Engineer: The target is a NUDIX hydrolase from Halobacteriales, possibly a single domain of it, and the binder is a nanobody.

Target sequence: MSHSIWTPSPSGSTASRQRCRDGFHVRRGVKALVTTSDGSVLLIRERHADGTPFWTLPGGGVQHGESATGALEREVAEELQCTCVPGAARTAFPYVHCSRHRTASVYVVYDCALLTRPRPNGAHGVTAARWASPESLPSGTLPQVRAVVSEHVA

Starting nanobody: DVQLVESGGGLVQPGGSLRLSCAASGRSISSDTMGWFRQAPGKEREFVVAITGGGRTKDAVSLEGRFTISRDNAKNTVYLQINSLRPEDTAVYYCASFHPLYGIIYDSGNSLVYWGQGTLVTVSS

This is the structural model for those sequences.
Amino acid sequence: MSHSIWTPSPSGSTASRQRCRDGFHVRRGVKALVTTSDGSVLLIRERHADGTPFWTLPGGGVQHGESATGALEREVAEELQCTCVPGAARTAFPYVHCSRHRTASVYVVYDCALLTRPRPNGAHGVTAARWASPESLPSGTLPQVRAVVSEHVA
Amino acid sequence: DVQLVESGGGLVQPGGSLRLSCAASGRSISSDTMGWFRQAPGKEREFVVAITGGGRTKDAVSLEGRFTISRDNAKNTVYLQINSLRPEDTAVYYCASFHPLYGIIYDSGNSLVYWGQGTLVTVSS
Repeated sequence: MSHSIWTPSPSGSTASRQRCRDGFHVRRGVKALVTTSDGSVLLIRERHADGTPFWTLPGGGVQHGESATGALEREVAEELQCTCVPGAARTAFPYVHCSRHRTASVYVVYDCALLTRPRPNGAHGVTAARWASPESLPSGTLPQVRAVVSEHVA
Repeated sequence: DVQLVESGGGLVQPGGSLRLSCAASGRSISSDTMGWFRQAPGKEREFVVAITGGGRTKDAVSLEGRFTISRDNAKNTVYLQINSLRPEDTAVYYCASFHPLYGIIYDSGNSLVYWGQGTLVTVSS
């Protein structure tokens, strides 16, 4: 199930989205969908600005001049200290950052194979890594990530 | 199915070089991601080098560029050139063919990876 918040309404998250209605800077992003043969998915734990932990897929923003798959390789190396091979794009989801300079991100989710064992990198904001069953994702898993896992893993 | 057969292993002196071959049969590997892994006694299988179908190569940083993968699509074969051999390079070397759909390639039990039988490289001390 895709969630589109492409055209923010004044209702819903009005307080944080009122100033986002004038247009968005669109940031390209990538996420790695790493699955095992038994259907587990790799999640990483990060923290919001207020310190609240959350779980998401490995990945991040695409830098200027960088290919999408190159960005994914870099992000996995930074966040998990491991080498990977990106596969096919599976899906994409938007994420609106109204409180961050009217920024919306579009994350493309790629299949991804790990060549080396992942190790979470606290220096890059990753406080844990976990292999999670789609039926019992950790609390604090982002809703957009839950949707991706539900639709493409389980 | 693809079958992979490694060859070229043997006994070599420290500082020497070896070229390993991995001949594939059963189907073309020209668009496959191919890799070399190794397993020393009592250790987990570890990544050495890989080459994508597009020709991009990846290598383990800890090996300091001493290992080079190449592909000859006309012969349906990949090669591993090993230079400046050290005693710690002693291991069984495995060729692998895999799809980047998903997975934990570094785990030798992953059934989504096609493995050869391995070839032993021994670096004498």

Where does the nanobody sit?

Analyst: On a patch of the target's strands and loops, mainly Val34 to Ser37, Thr83 to Gly87 and Asp111 to Pro118, along with Trp131 and the helix residue Glu73. Numbering runs sequentially along each chain, with no antibody scheme. All structures and outcomes here are computed predictions, untested by experiment.

Engineer: Does Gly103→Asn, in the binder's CDR3, weaken or strengthen binding?

Analyst: It weakens predicted binding greatly. Gly103 makes backbone hydrogen bonds with the target's Thr35 and Leu114, whereas the asparagine variant has no reliable placement. The position may need glycine's small size or backbone flexibility.

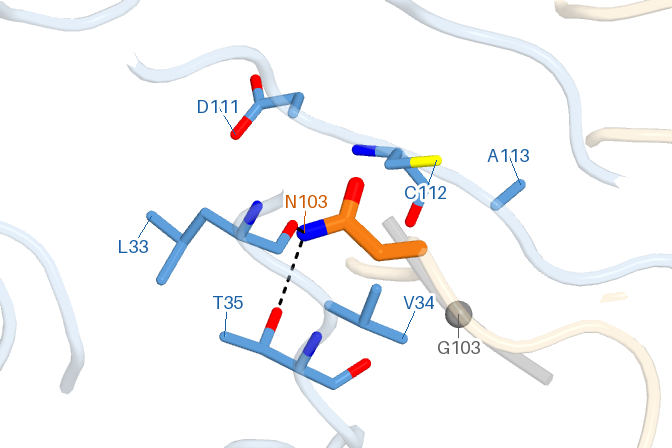
Gly103→Asn near target Leu33 to Thr35 and Asp111 to Ala113, with the old residue gray, the new one orange and the target's residues blue. Throughout, dashed lines are the polar contacts of just the one model drawn; the description keeps to bonds found in a majority of the models.

Engineer: True or false: Lys58→Glu, in CDR2, would boost affinity.

Analyst: False; predicted affinity falls sharply. Lys58 forms a salt bridge with the target's Glu73 and rests against its Cys84 and Val85. With glutamate, no convincing complex emerges, plausibly because attraction to Glu73 turns into repulsion.

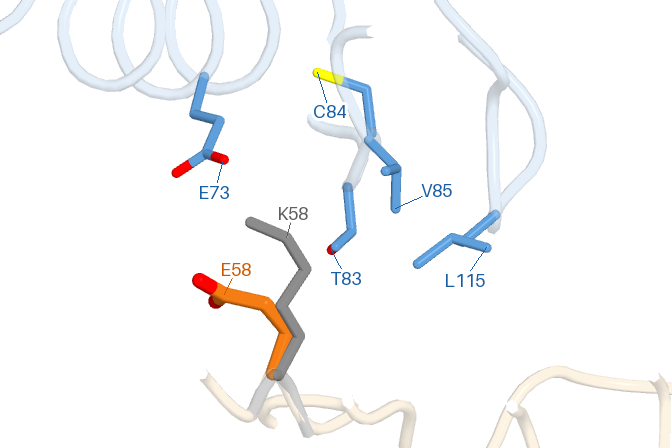
Lys58→Glu laid onto the earlier pose, beside target Glu73, Thr83, Cys84 and Val85.

Engineer: Describe the binding consequence of Tyr106→Lys, in CDR3.

Analyst: Decline, predicted to be large. Tyr106 lies along the target's Leu114 to Pro118, and the lysine variant cannot be placed with confidence. Losing the ring's broad surface and bringing a positive charge near the target's Arg117 could both contribute.

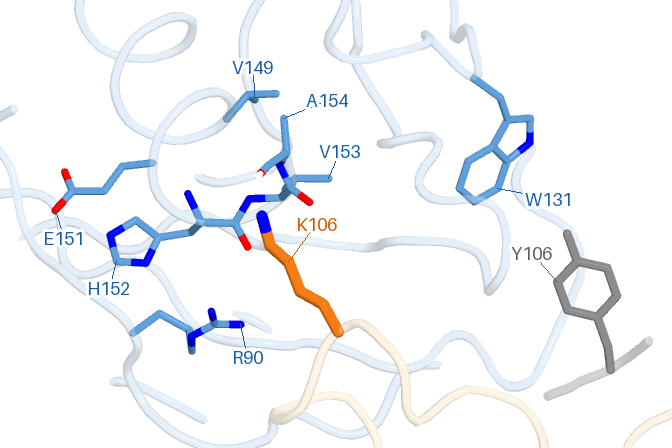
Tyr106→Lys laid onto the earlier pose, with target Arg90, Trp131 and Glu151 to Ala154.

Engineer: Can I order Tyr102→Glu without worrying about losing binding?

Analyst: No, binding is expected to drop steeply. This CDR3 tyrosine only grazes the target's Thr35 and Ala113, yet glutamate leaves the binding mode uncertain. Such light contacts don't explain so large a loss.

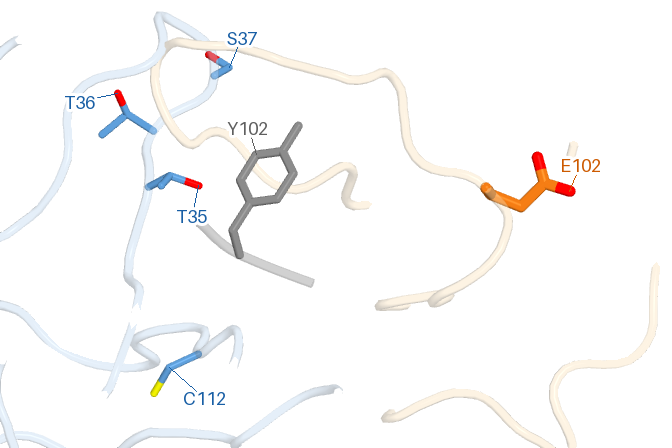
Tyr102→Glu laid onto the earlier pose, near target Thr35, Thr36, Ser37 and Cys112.

Engineer: Does Gly103→Ser weaken or strengthen binding?

Analyst: It weakens modelled binding severely. Glycine's backbone pairing with the target's Thr35 and Leu114 again gives way to an unreliable complex. Even a small side chain seems unwelcome here.

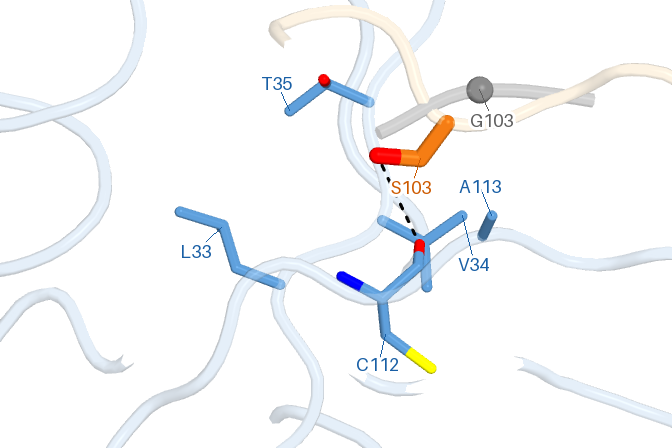
Gly103→Ser beside target Leu33 to Thr35, Cys112 and Ala113.

Engineer: True or false: Arg56→Gln in CDR2, with Leu101→Ile and Ile105→Val in CDR3, would boost affinity.

Analyst: False; computed affinity goes far down. Arg56 forms a salt bridge with the target's Glu73, and Leu101 brushes its Asp111. Ile105 nestles against the target's Ala113 to Leu115 and pairs with the Leu114 backbone. The variant has no dependable pose. Glutamine gives up a charge and valine some hydrophobic surface, but no single mutation can be blamed.

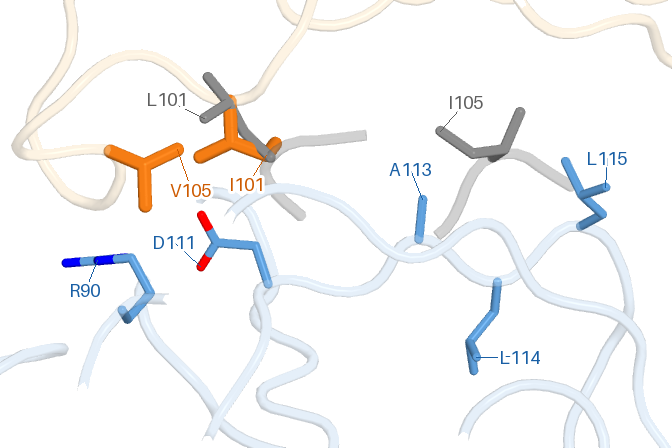
Ile105→Val and Leu101→Ile laid onto the earlier pose, with target Arg90, Asp111 and Ala113 to Leu115.

Engineer: Give me a verdict on the effect of Ile104→Tyr, in CDR3.

Analyst: Improvement, in predicted binding. Isoleucine touches the target's Thr36 and Trp131. Tyrosine keeps Trp131, reaches the target's Leu114 and Pro118, and hydrogen-bonds to its Arg117. A broad ring probably covers this largely hydrophobic patch better. Elsewhere, the binder's Phe47 and Lys58 gain contact with the target's Thr83, while Gly103 loses its bond to the target's Thr35. This replaces the starting nanobody as the best design so far.

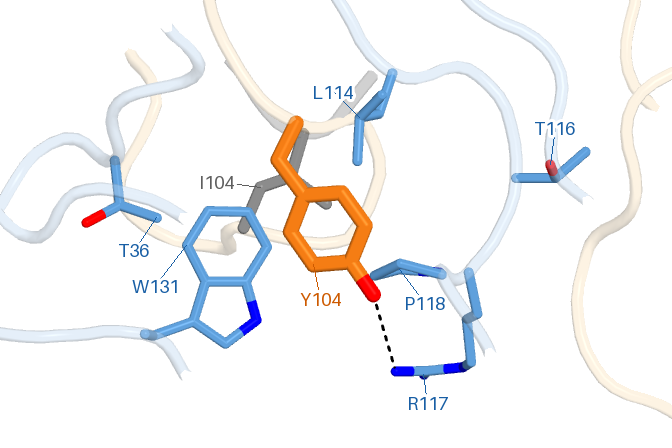
Ile104→Tyr among target Thr36, Leu114, Arg117, Pro118 and Trp131.

Engineer: Can I add Gly109→Phe to that design without losing binding?

Analyst: No, predicted binding drops heavily. Gly109, in CDR3, just reaches the target's Ser37, and with phenylalanine the nanobody finds no trustworthy position. The ring may crowd that loop, or CDR3 may need glycine's flexibility.

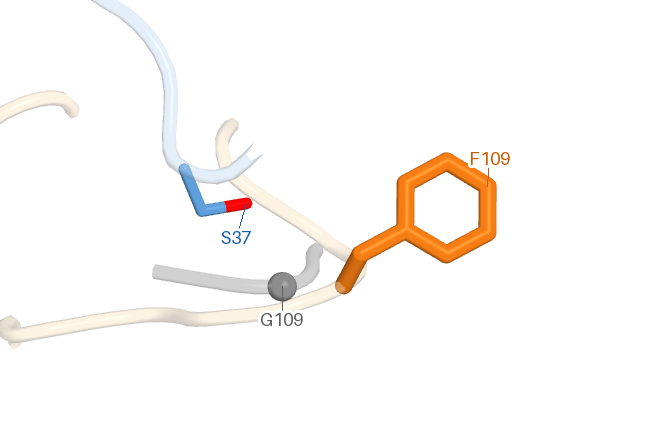
Gly109→Phe laid onto the earlier pose, next to target Ser37.

Engineer: Do Lys58→Tyr, Leu101→Arg and Tyr106→Leu together weaken or strengthen binding?

Analyst: They strengthen predicted binding greatly. Position 58 trades its salt bridge with the target's Glu73 for a hydrogen bond, and the ring lies against the target's Glu73, Thr83, Val85 and Leu115. Tyrosine suits such a mix of polar and nonpolar neighbours.

Leu101, which by now rests on the target's Val85 and Gly87, becomes an arginine with a salt bridge to the target's Asp111 and a backbone hydrogen bond to its Thr35, despite the like charge of its Arg90 nearby. Leu106 only skims the target's Leu115 and Thr116, where tyrosine sat against Thr116 and Arg117. The binder's Pro100 gains a backbone bond with the target's Ala113, and Tyr104 loses its bond to the target's Arg117.

This step doesn't separate the mutations' contributions. All three are carried into the best design so far.

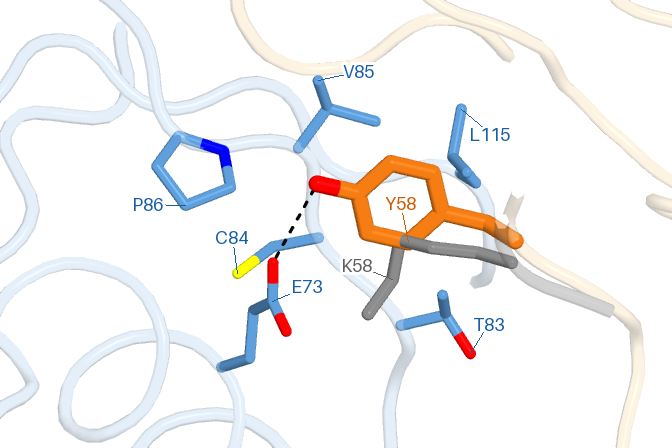
Lys58→Tyr with target Glu73, Thr83 to Pro86 and Leu115.

Engineer: True or false: combining Pro100→Leu, Arg101→Glu and Tyr104→Asn would boost affinity.

Analyst: False; expected affinity plunges. Pro100 contacts the target's Gly87 and Ala113, Arg101 pairs with its Asp111, and Tyr104 covers its Arg117, Pro118 and Trp131. With all three replaced, no credible complex forms. A looser loop, repulsion from Asp111 and the missing ring are all possible causes.

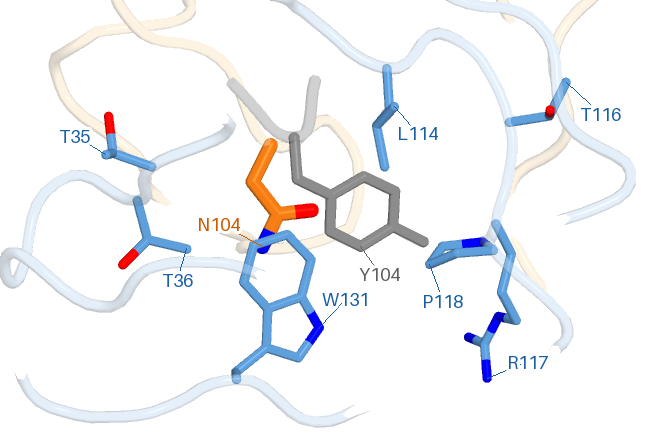
Tyr104→Asn near target Thr35, Leu114, Arg117, Pro118 and Trp131.

Engineer: What does Phe98→Gly do to binding?

Analyst: Decline, and a steep one in the prediction. Phe98, early in CDR3, presses against the target's Leu115, while glycine makes no lasting contact. Removing the ring likely uncovers hydrophobic surface and may also loosen the loop.

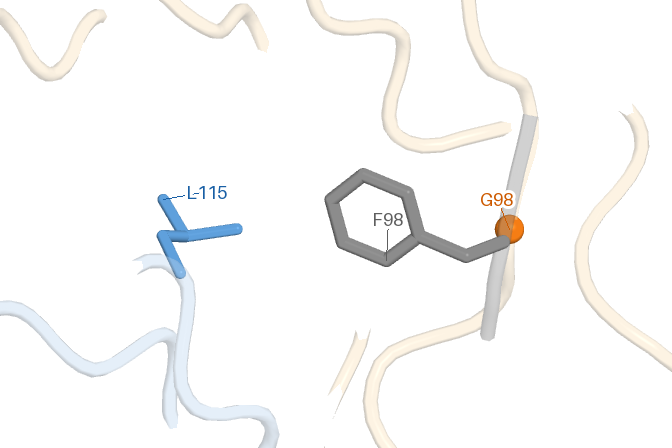
Phe98→Gly beside target Leu115.

Engineer: Can I order Tyr104→Thr without risking binding?

Analyst: No, binding is predicted to fall a long way. Threonine keeps the target's Trp131, touches its Val34 and Leu114, and hydrogen-bonds to the Leu114 backbone. But the ring's contacts with the target's Arg117 and Pro118 go, as do the backbone bonds from the binder's Gly103 to the target's Thr35 and Leu114. The new contacts apparently cannot repay those losses.

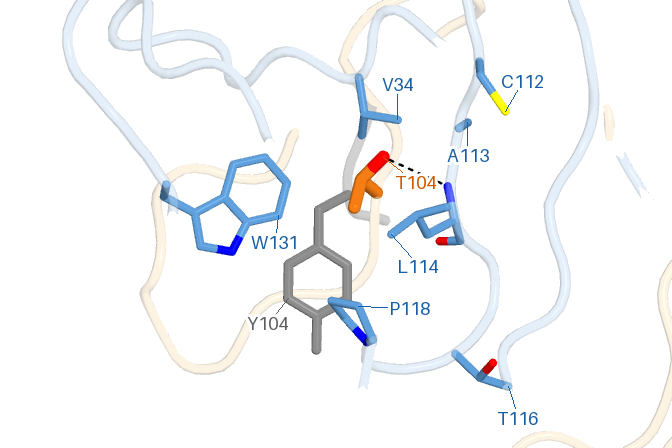
Tyr104→Thr among target Val34, Leu114, Pro118 and Trp131.

Engineer: Do Arg56→Thr, Gly103→Arg and Leu106→Ile together weaken or strengthen binding?

Analyst: They weaken computed binding drastically. The mutations remove the charge that pairs with the target's Glu73, add bulk where Gly103 meets the target's backbone, and reshape a light contact with its Leu115 and Thr116. The resulting pose is unreliable. Earlier steps make Gly103→Arg a suspect, though it isn't isolated here.

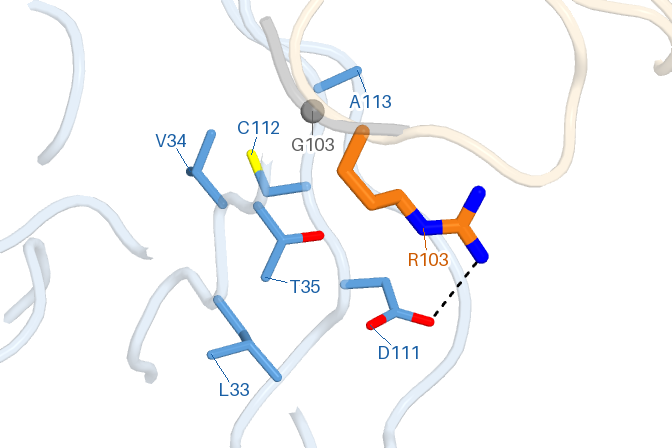
Gly103→Arg near target Leu33 to Thr35 and Asp111 to Ala113.

Engineer: Sum up Leu112→Arg, in CDR3.

Analyst: Improvement, according to the prediction. Neither leucine nor arginine holds a steady contact with the target, so the effect is probably indirect. The binder's Tyr104 gains contact with the target's Thr36 and Leu114, and Ile105 with its Leu115, while Arg101 and Gly103 lose their bonds to its Thr35. The loop may settle differently, but the contacts don't show why. Arg112 joins the best design so far.

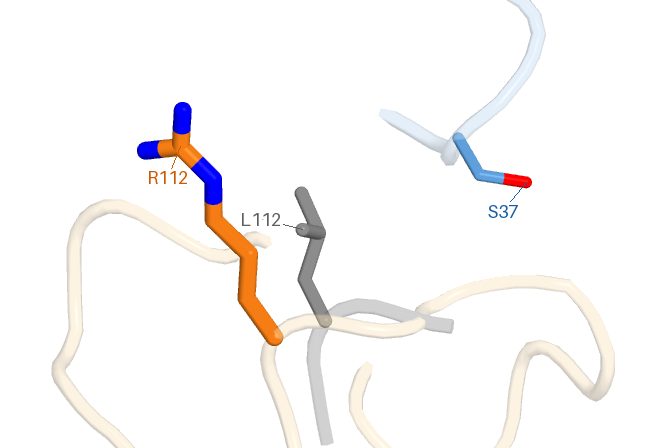
Leu112→Arg with target Ser37.

Engineer: Can I order Tyr104→Phe without worrying about binding?

Analyst: Yes, predicted binding holds about steady. Phenylalanine keeps the backbone bond to the target's Thr35 and still covers its Arg117, Pro118 and Trp131, though contacts with its Thr36 and Leu114 lapse. That suggests the ring matters more than the hydroxyl. With no clear gain, Tyr104 stays.

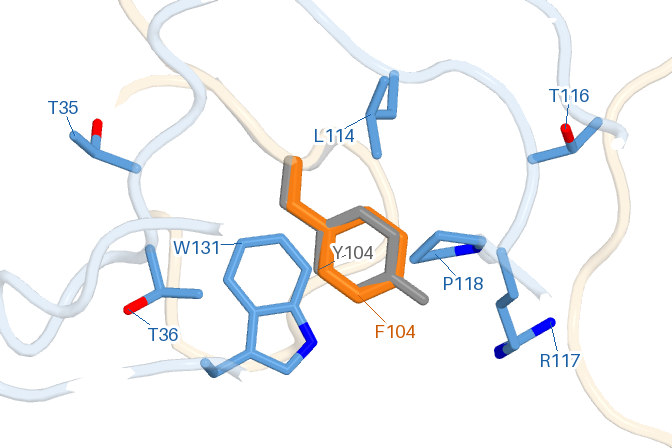
Tyr104→Phe among target Thr35, Thr36, Leu114, Arg117, Pro118 and Trp131.

Engineer: And is Gly103→Trp safe to order?

Analyst: No, modelled binding drops sharply. Tryptophan keeps the backbone bond to the target's Leu114 and adds one to its Thr35. However, the binder's Phe47, Phe98 and Tyr104 lose contact with the target's Thr83, Ala113 and Thr36, respectively. Glycine's value therefore seems to go beyond hydrogen bonds, perhaps by letting the surrounding interface seat closely.

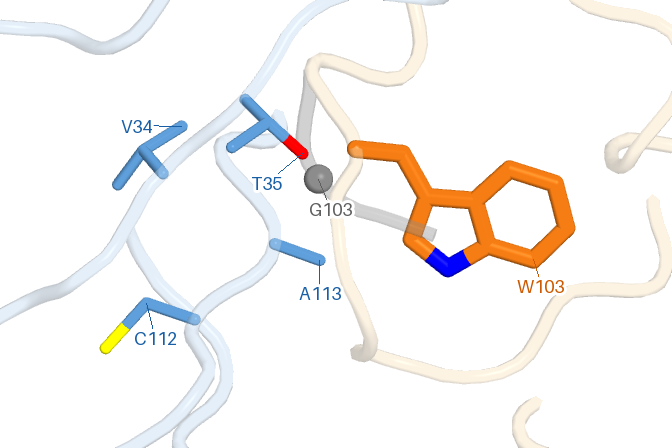
Gly103→Trp beside target Val34, Thr35, Cys112 and Ala113.

Engineer: Does Leu106→Asn weaken or strengthen binding?

Analyst: It weakens predicted binding. Leucine lightly touches the target's Leu114 to Arg117, whereas asparagine keeps no stable contact, and the binder's Phe47, Phe98 and Tyr104 each lose some packing. Together with the lysine result, this suggests that position 106 prefers a hydrophobic side chain.

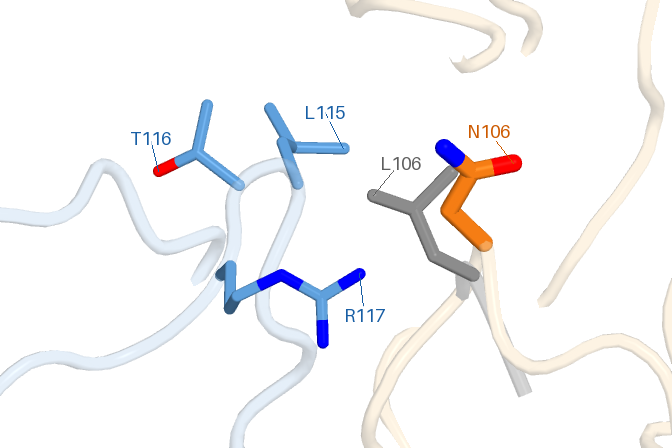
Leu106→Asn near target Leu115, Thr116 and Arg117.

Engineer: True or false: His99→Phe, in CDR3, would boost affinity.

Analyst: False; predicted affinity stays roughly level. Histidine hardly reaches the target's Ala113, and phenylalanine makes no persistent contact. The binder's Phe98 and Tyr104 shed some packing without evident cost, so lost contacts alone are an imperfect guide. His99 stays.

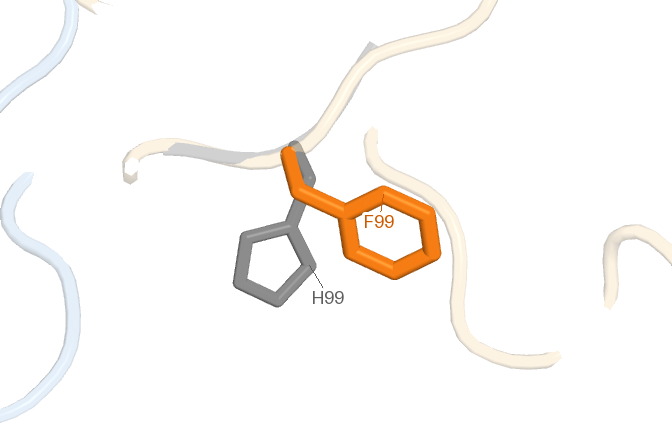
His99→Phe, with no target residue close enough to be drawn.

Engineer: Which design is best overall?

Analyst: The one carrying Lys58→Tyr, Leu101→Arg, Ile104→Tyr, Tyr106→Leu and Leu112→Arg. It is predicted to bind far better than the start, with a confidently modelled interface.

Final sequence: DVQLVESGGGLVQPGGSLRLSCAASGRSISSDTMGWFRQAPGKEREFVVAITGGGRTYDAVSLEGRFTISRDNAKNTVYLQINSLRPEDTAVYYCASFHPRYGYILDSGNSRVYWGQGTLVTVSS

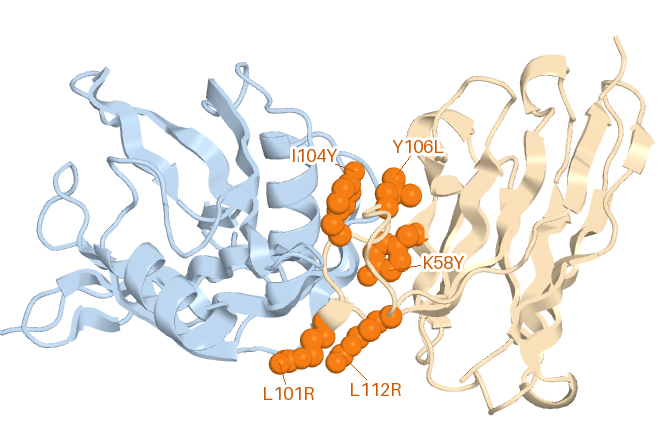
The whole final complex, with the target pale blue, the binder pale orange and the side chains that differ from the start as orange spheres.

Engineer: So what does this target want from a binder?

Analyst: The predictions favor a CDR3 whose backbone hydrogen-bonds to the target's Thr35, Ala113 and Leu114, with glycine at binder position 103. They favor an aromatic ring at 104, tyrosine or phenylalanine, over the target's Arg117, Pro118 and Trp131. The binder's Phe47, Phe98 and Ile105 give hydrophobic cover to the target's Leu115.

Around that core, the favored design pairs its Glu44, Arg56 and Arg101 with the target's Arg117, Glu73 and Asp111, respectively, and its Tyr58 also bonds to Glu73, although none of these binder residues is assessed in isolation. Arginine is preferred to leucine at binder position 112, apparently indirectly.

On the binder, the predictions argue against replacing Gly103, adding bulk at 109, stripping the ring from 98, and placing glutamate at 58 or 102, a small polar residue at 104, or lysine or asparagine at 106.